Side-chain swaps in a nanobody against a CULT domain-containing protein

The target is a CULT domain-containing protein from a Gammaproteobacteria bacterium: MADVLDKTTRETLDPKLKDLIEPSDRPRKGYLYCATCEHVIGHVADRIEVMGAHEHAMTNPYGVTHRFACYAEAPGVDVHGGPNAADTWFPGFSWRLAYCEGCGRHMGWVFERATDSFCGLIVSQIRTE

Our starting binder is a nanobody, numbered sequentially along its chain: QVQLQESGGGLVQAGGSLRLSCAASGITISGNSIAWYRQTPGKQRERIAIILSSGKIHYVDSVKGRFTISRDDAKNTMYLQMNSLIPEDTAVYYCNLLKEEYLGEREFWGRGTQVTVSS

Every structure here, and every gain, loss or tie, is a computational estimate rather than a measurement.

1. We begin with L103N in the binder's CDR3, and predicted affinity decreases sharply. The leucine rests against target D87, W89 and W95, while its backbone hydrogen-bonds to target W109. With asparagine, the binder cannot be placed reliably. A small polar amide is probably a poor substitute for a hydrocarbon among these tryptophans. The starting design remains the running best.

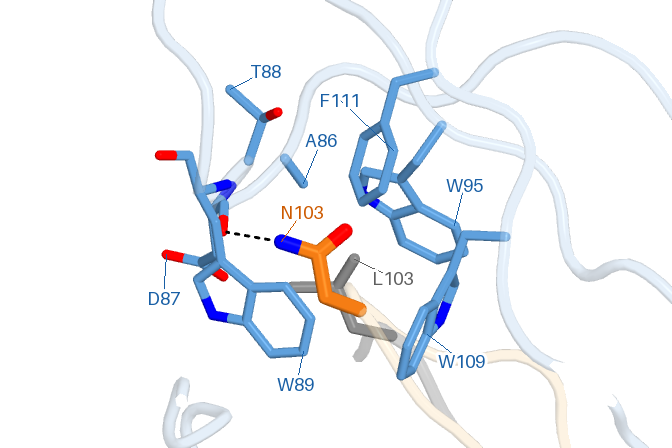
L103N is shown near target D87, W89, W95 and W109, with the old side chain gray, the new one orange and the target's residues blue. Dashes in these pictures mark polar contacts in a single prediction; the discussion ignores those that don't recur across predictions.

2. Next comes L52T + H58N in CDR2, a variant that is far inferior by the score. Binder L52 lies against target H80 and Y99, and binder H58 against target C103 and G104. Both replacements are smaller and polar, so they may cover these surfaces less well. No dependable pose emerges, however, and we cannot divide the blame.

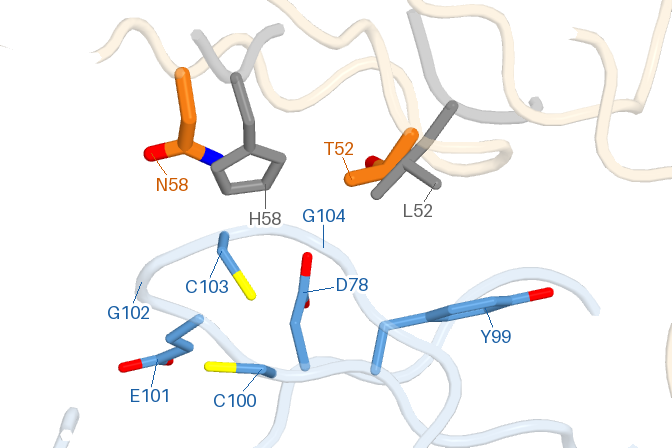
L52T + H58N is shown with target D78, Y99 and the stretch from C100 to G104.

3. S54Y + H58N, also in CDR2, is expected to reduce affinity. Binder S54 touches target H80 and hydrogen-bonds to it, and a tyrosine would need much more room there. Meanwhile, binder position 58 again gives up its ring. The modelled complex is too uncertain to tell us which change matters.

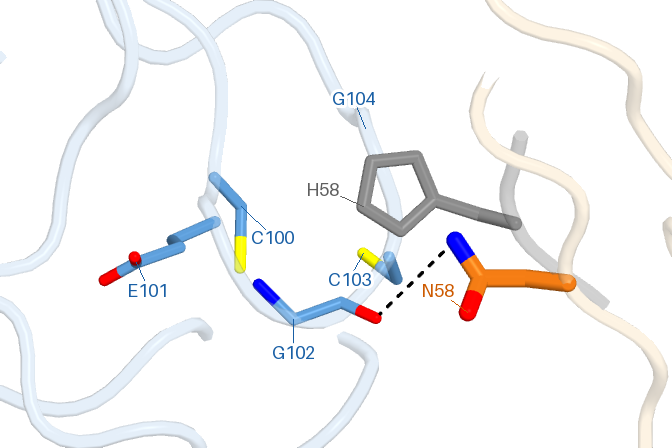
The H58N swap appears beside target residues C100 to G104.

4. With H58L + E101W, spanning CDR2 and CDR3, predicted affinity decreases. Binder E101 had leaned on target Y62 and formed a hydrogen bond with it. This variant trades that acid for a bulky aromatic group and also removes the histidine beside target C103 and G104. Without a trustworthy new pose, either swap could be responsible.

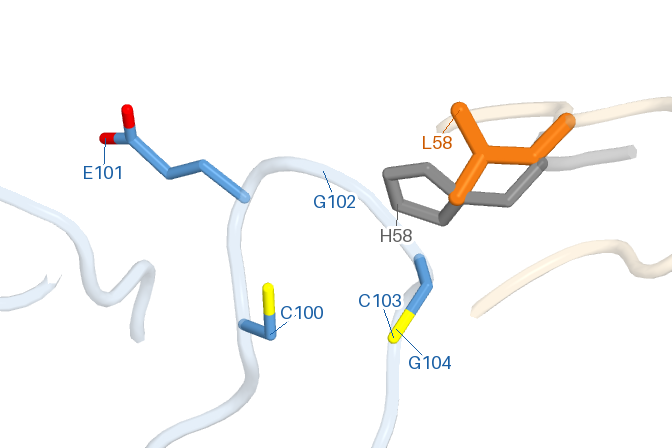
H58L is drawn with the target loop from C100 to G104.

5. H58F on its own is superior by the score. Where the CDR2 histidine reached target C103 and G104, phenylalanine lies along target E101, G102, C103 and G104. Glycines leave a loop's backbone exposed, and a flat, nonpolar ring plausibly makes a good cover for such a surface. We carry H58F forward in the running best.

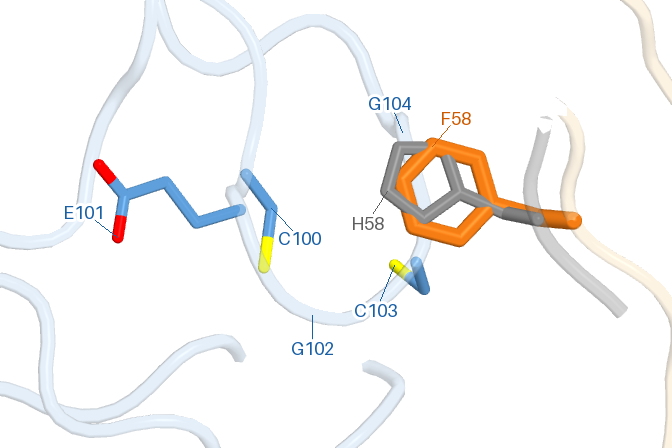
H58F is shown alongside target C100, E101, G102, C103 and G104.

6. S53N + G104I is expected to reduce affinity greatly. In CDR2, binder S53 hydrogen-bonds to target H80, while in CDR3, binder G104 only grazes target N60, L97 and W109. The variant has no reliable placement. A branched isoleucine might crowd the site or restrict the loop's shape, but we cannot separate its effect from the asparagine's.

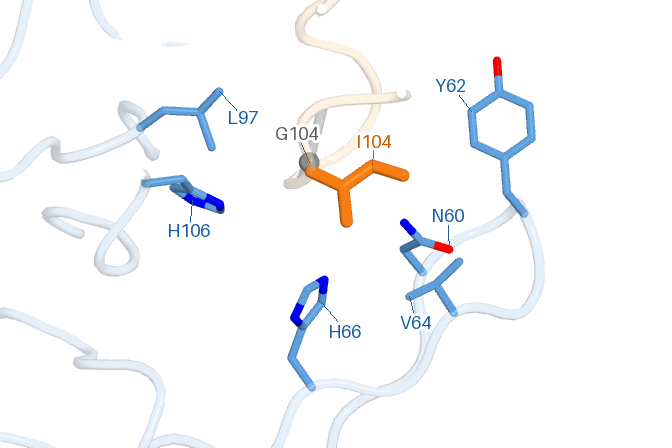
G104I is shown among target N60, Y62, V64, H66, L97 and H106.

7. For F58L + R106Q, predicted affinity decreases steeply. The first swap removes the CDR2 ring that covers target E101 to G104. The second shortens and neutralizes a CDR3 side chain that rests on target Y62. Two separate patches may therefore be weakened together, although the new geometry is too doubtful to confirm it.

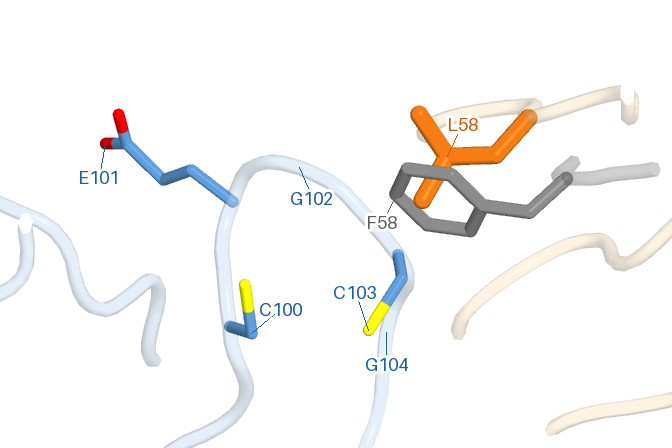
F58L appears next to the target segment from C100 to G104.

8. S53R in CDR2 leaves predicted affinity essentially unchanged. The serine's hydrogen bond to target H80 gives way to packing between the arginine and that same histidine, and neighbouring binder L52 loses its contact with target Y99. These changes may offset one another, or each may matter little. The running best keeps its serine.

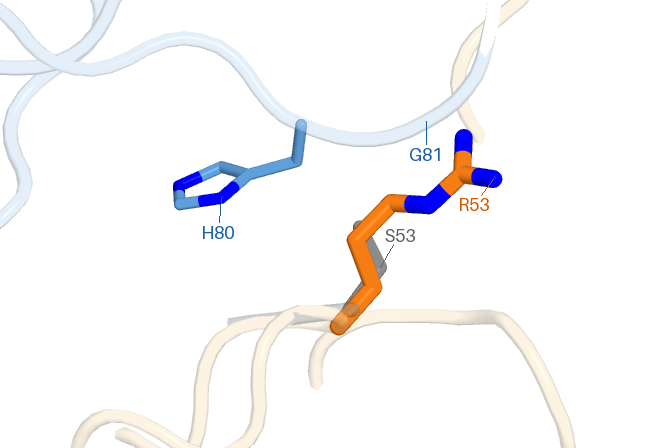
S53R is drawn with target H80 and G81.

9. Now take E105L in CDR3, which is expected to enhance affinity greatly. The glutamate hydrogen-bonded to target Y99 and touched target H106. Leucine gives up that bond, stays against H106 and adds contact with target L97. A backbone hydrogen bond from binder Y102 to target N60 also disappears. The likely lesson is that this patch prefers nonpolar packing, since partly burying a charge can cost more than its hydrogen bond returns. E105L joins H58F in the running best.

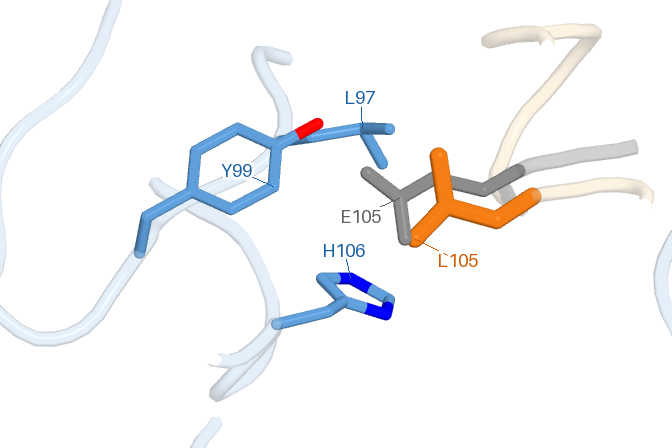
E105L is shown with target L97, Y99 and H106.

10. Back in CDR2, F58M is far inferior by the score. Methionine touches target G102 and C103 but misses target E101 and G104, which the ring also covered. Binder L52 loses contact with target Y99 as well. Binder K56 gains a hydrogen bond to the backbone of target E101, and binder Y102 reaches target W95, yet these do not compensate. Hydrophobicity alone seems insufficient here, which points to the ring's broad, rigid shape.

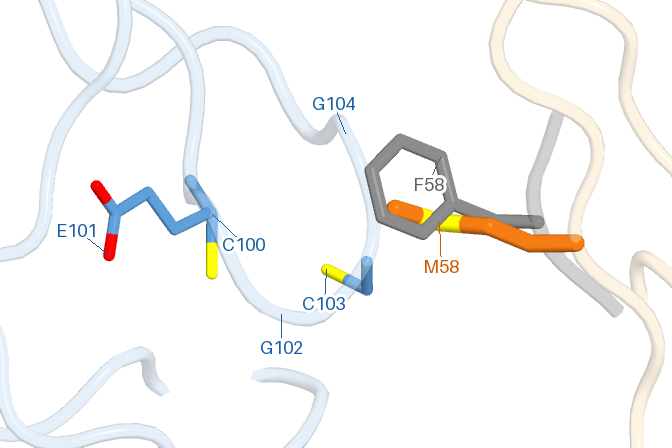
F58M is displayed beside target residues C100 to G104.

11. Predicted affinity decreases with L103Q in CDR3. Glutamine keeps the leucine's contacts with target W89 and W95, although it no longer packs against target D87. It hydrogen-bonds to the backbones of target D87 and W89, and its own backbone bonds to target W109. Those bonds apparently fail to repay the cost of moving an amide out of water into an aromatic pocket, a reading that also fits L103N.

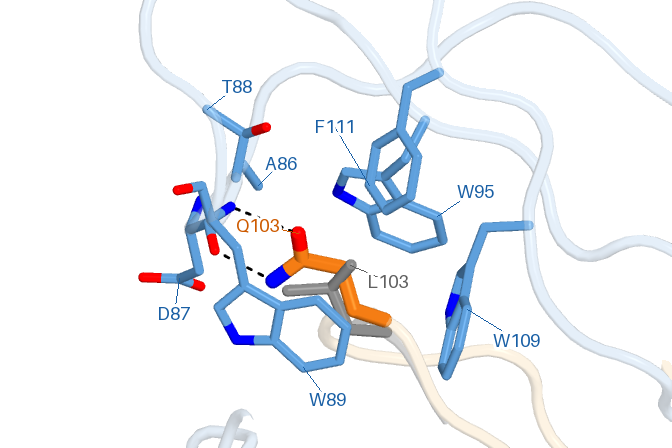
L103Q is shown amid target D87, W89, W95, W109 and F111.

12. At the same position, L103W is expected to reduce affinity substantially. Tryptophan retains the contacts with target D87, W89 and W95 and extends to target N60, W109 and F111. The contacts alone do not explain the loss. The large ring may strain the fit, so touching more of the target need not mean suiting it better.

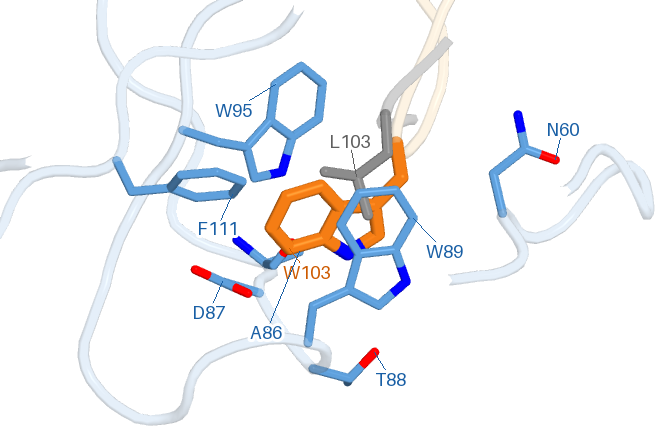
L103W is drawn with target N60, D87, W89, W95 and F111.

13. With the adjacent CDR3 swaps L103I + G104D, predicted affinity increases. Isoleucine keeps the leucine's partners, adds target N60, T88 and F111, and makes a backbone hydrogen bond to target W109. Where glycine made only glancing contact, aspartate sits against target N60 and H66 and hydrogen-bonds to both. Binder E101 loses its bond and packing with target Y62. A compact hydrophobe in the pocket and an acid beside polar partners both make chemical sense, but neither swap is tested alone. Both enter the running best.

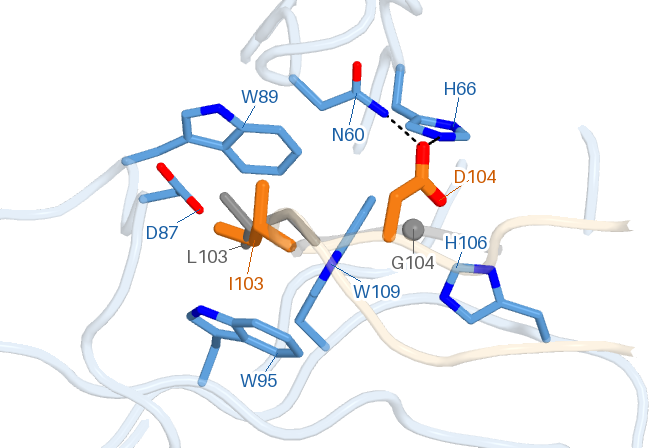
L103I + G104D is shown with target N60, H66, D87, W89, W95 and W109.

14. The I103P variant is far inferior by the score. Proline keeps the backbone bond to target W109 and touches target N60, P61 and W89, but it loses target D87, T88, W95 and F111. Binder E101 regains its bond to target Y62, and binder Y102 now packs against target D87 and bonds to its backbone. Even so, the short ring probably leaves the pocket underfilled, and it may also distort CDR3.

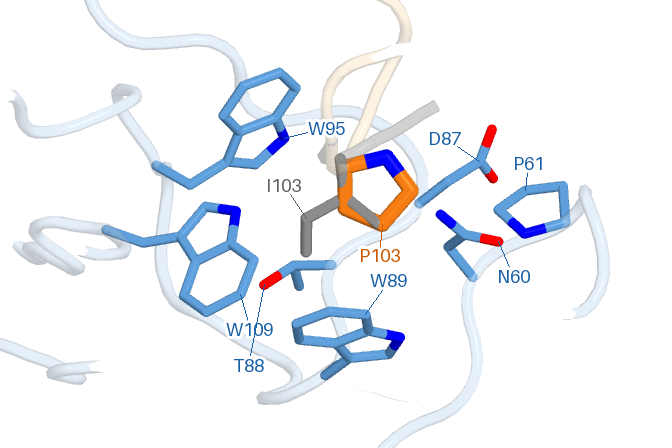
I103P appears among target N60, P61, D87, W89, W95 and W109.

15. F58L + E101V brings a large decrease in predicted affinity. In CDR2, leucine reaches only target G102 and C103, and binder K56 again picks up a bond to the backbone of target E101. In CDR3, the binder's own E101 was just brushing target Y62, and valine makes no lasting contact. The resemblance to F58M suggests that losing the ring is costly, although the valine may contribute too.

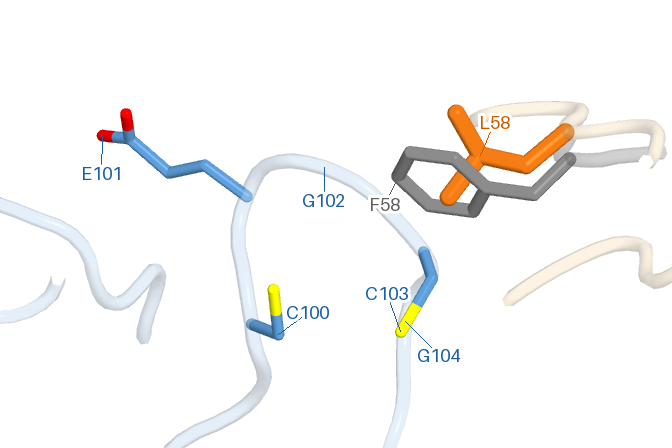
F58L is pictured with target C100, E101, G102, C103 and G104.

16. Y102F in CDR3 is about equal to the running best by the score. Both rings lie against target P61 and Y62, so the tyrosine's hydroxyl appears to add little, with the aromatic surface presumably doing the work. We keep the tyrosine.

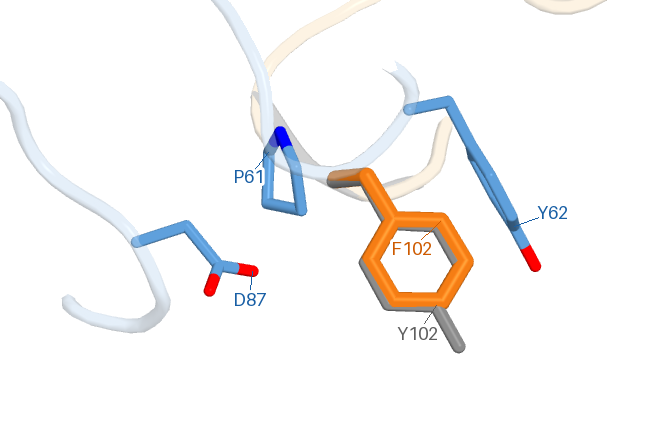
Y102F is shown near target P61, Y62 and D87.

17. S54R in CDR2 is expected to reduce affinity. Serine and arginine both touch target H80, so the contacts offer no clear explanation. A long, positively charged side chain may be harder to accommodate here than a small neutral one. The swap is not retained.

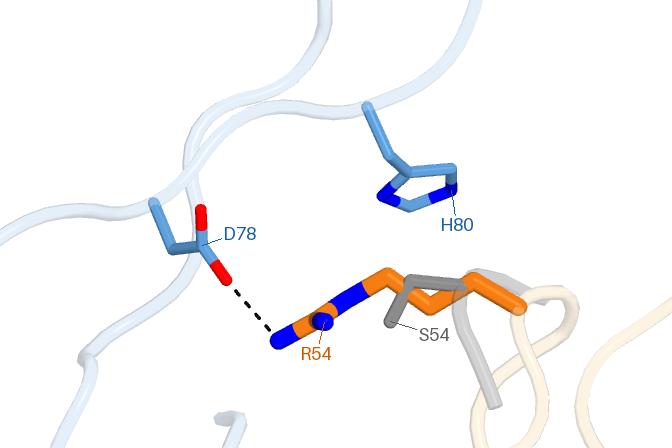
S54R is drawn with target D78 and H80.

The overall best design carries H58F + L103I + G104D + E105L. It is far superior to the start by the score, and its interface is predicted with confidence. Here is its sequence: QVQLQESGGGLVQAGGSLRLSCAASGITISGNSIAWYRQTPGKQRERIAIILSSGKIFYVDSVKGRFTISRDDAKNTMYLQMNSLIPEDTAVYYCNLLKEEYIDLREFWGRGTQVTVSS

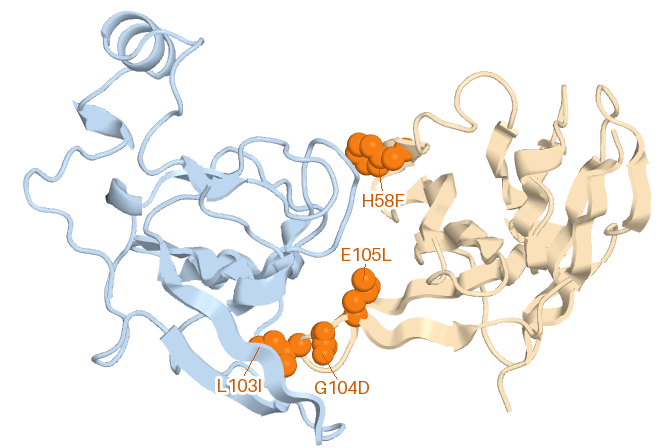
The whole final complex shows the target in pale blue and the binder in pale orange, with the side chains changed by H58F + L103I + G104D + E105L as orange spheres.

So what does this target want from a binder? In CDR3, the predictions favor a medium-sized, branched hydrophobe at position 103, seated among target W89, W95 and F111. Isoleucine does well there when paired with aspartate at binder 104, which bonds to target N60 and H66. At binder 105, they strongly favor leucine over glutamate, against target L97 and H106. Either tyrosine or phenylalanine serves at binder 102, over target P61 and Y62. In CDR2, they favor a flat, nonpolar ring at position 58, along the target's glycine-rich loop.

Around that core, the modelled interface keeps a salt bridge from binder K56 to target D78, and binder L52 and E100 both engage target Y99. Binder R47 hydrogen-bonds to the backbone of target C103, and binder R106 to target Y62. None of these residues is swapped alone, so their individual worth remains open.

The predictions argue against amides, tryptophan or proline at binder 103, against giving up the ring at binder 58, and against arginine at binder 54. Overall, they favor side chains whose size, shape and polarity match the local surface over those that simply add contacts or hydrogen bonds.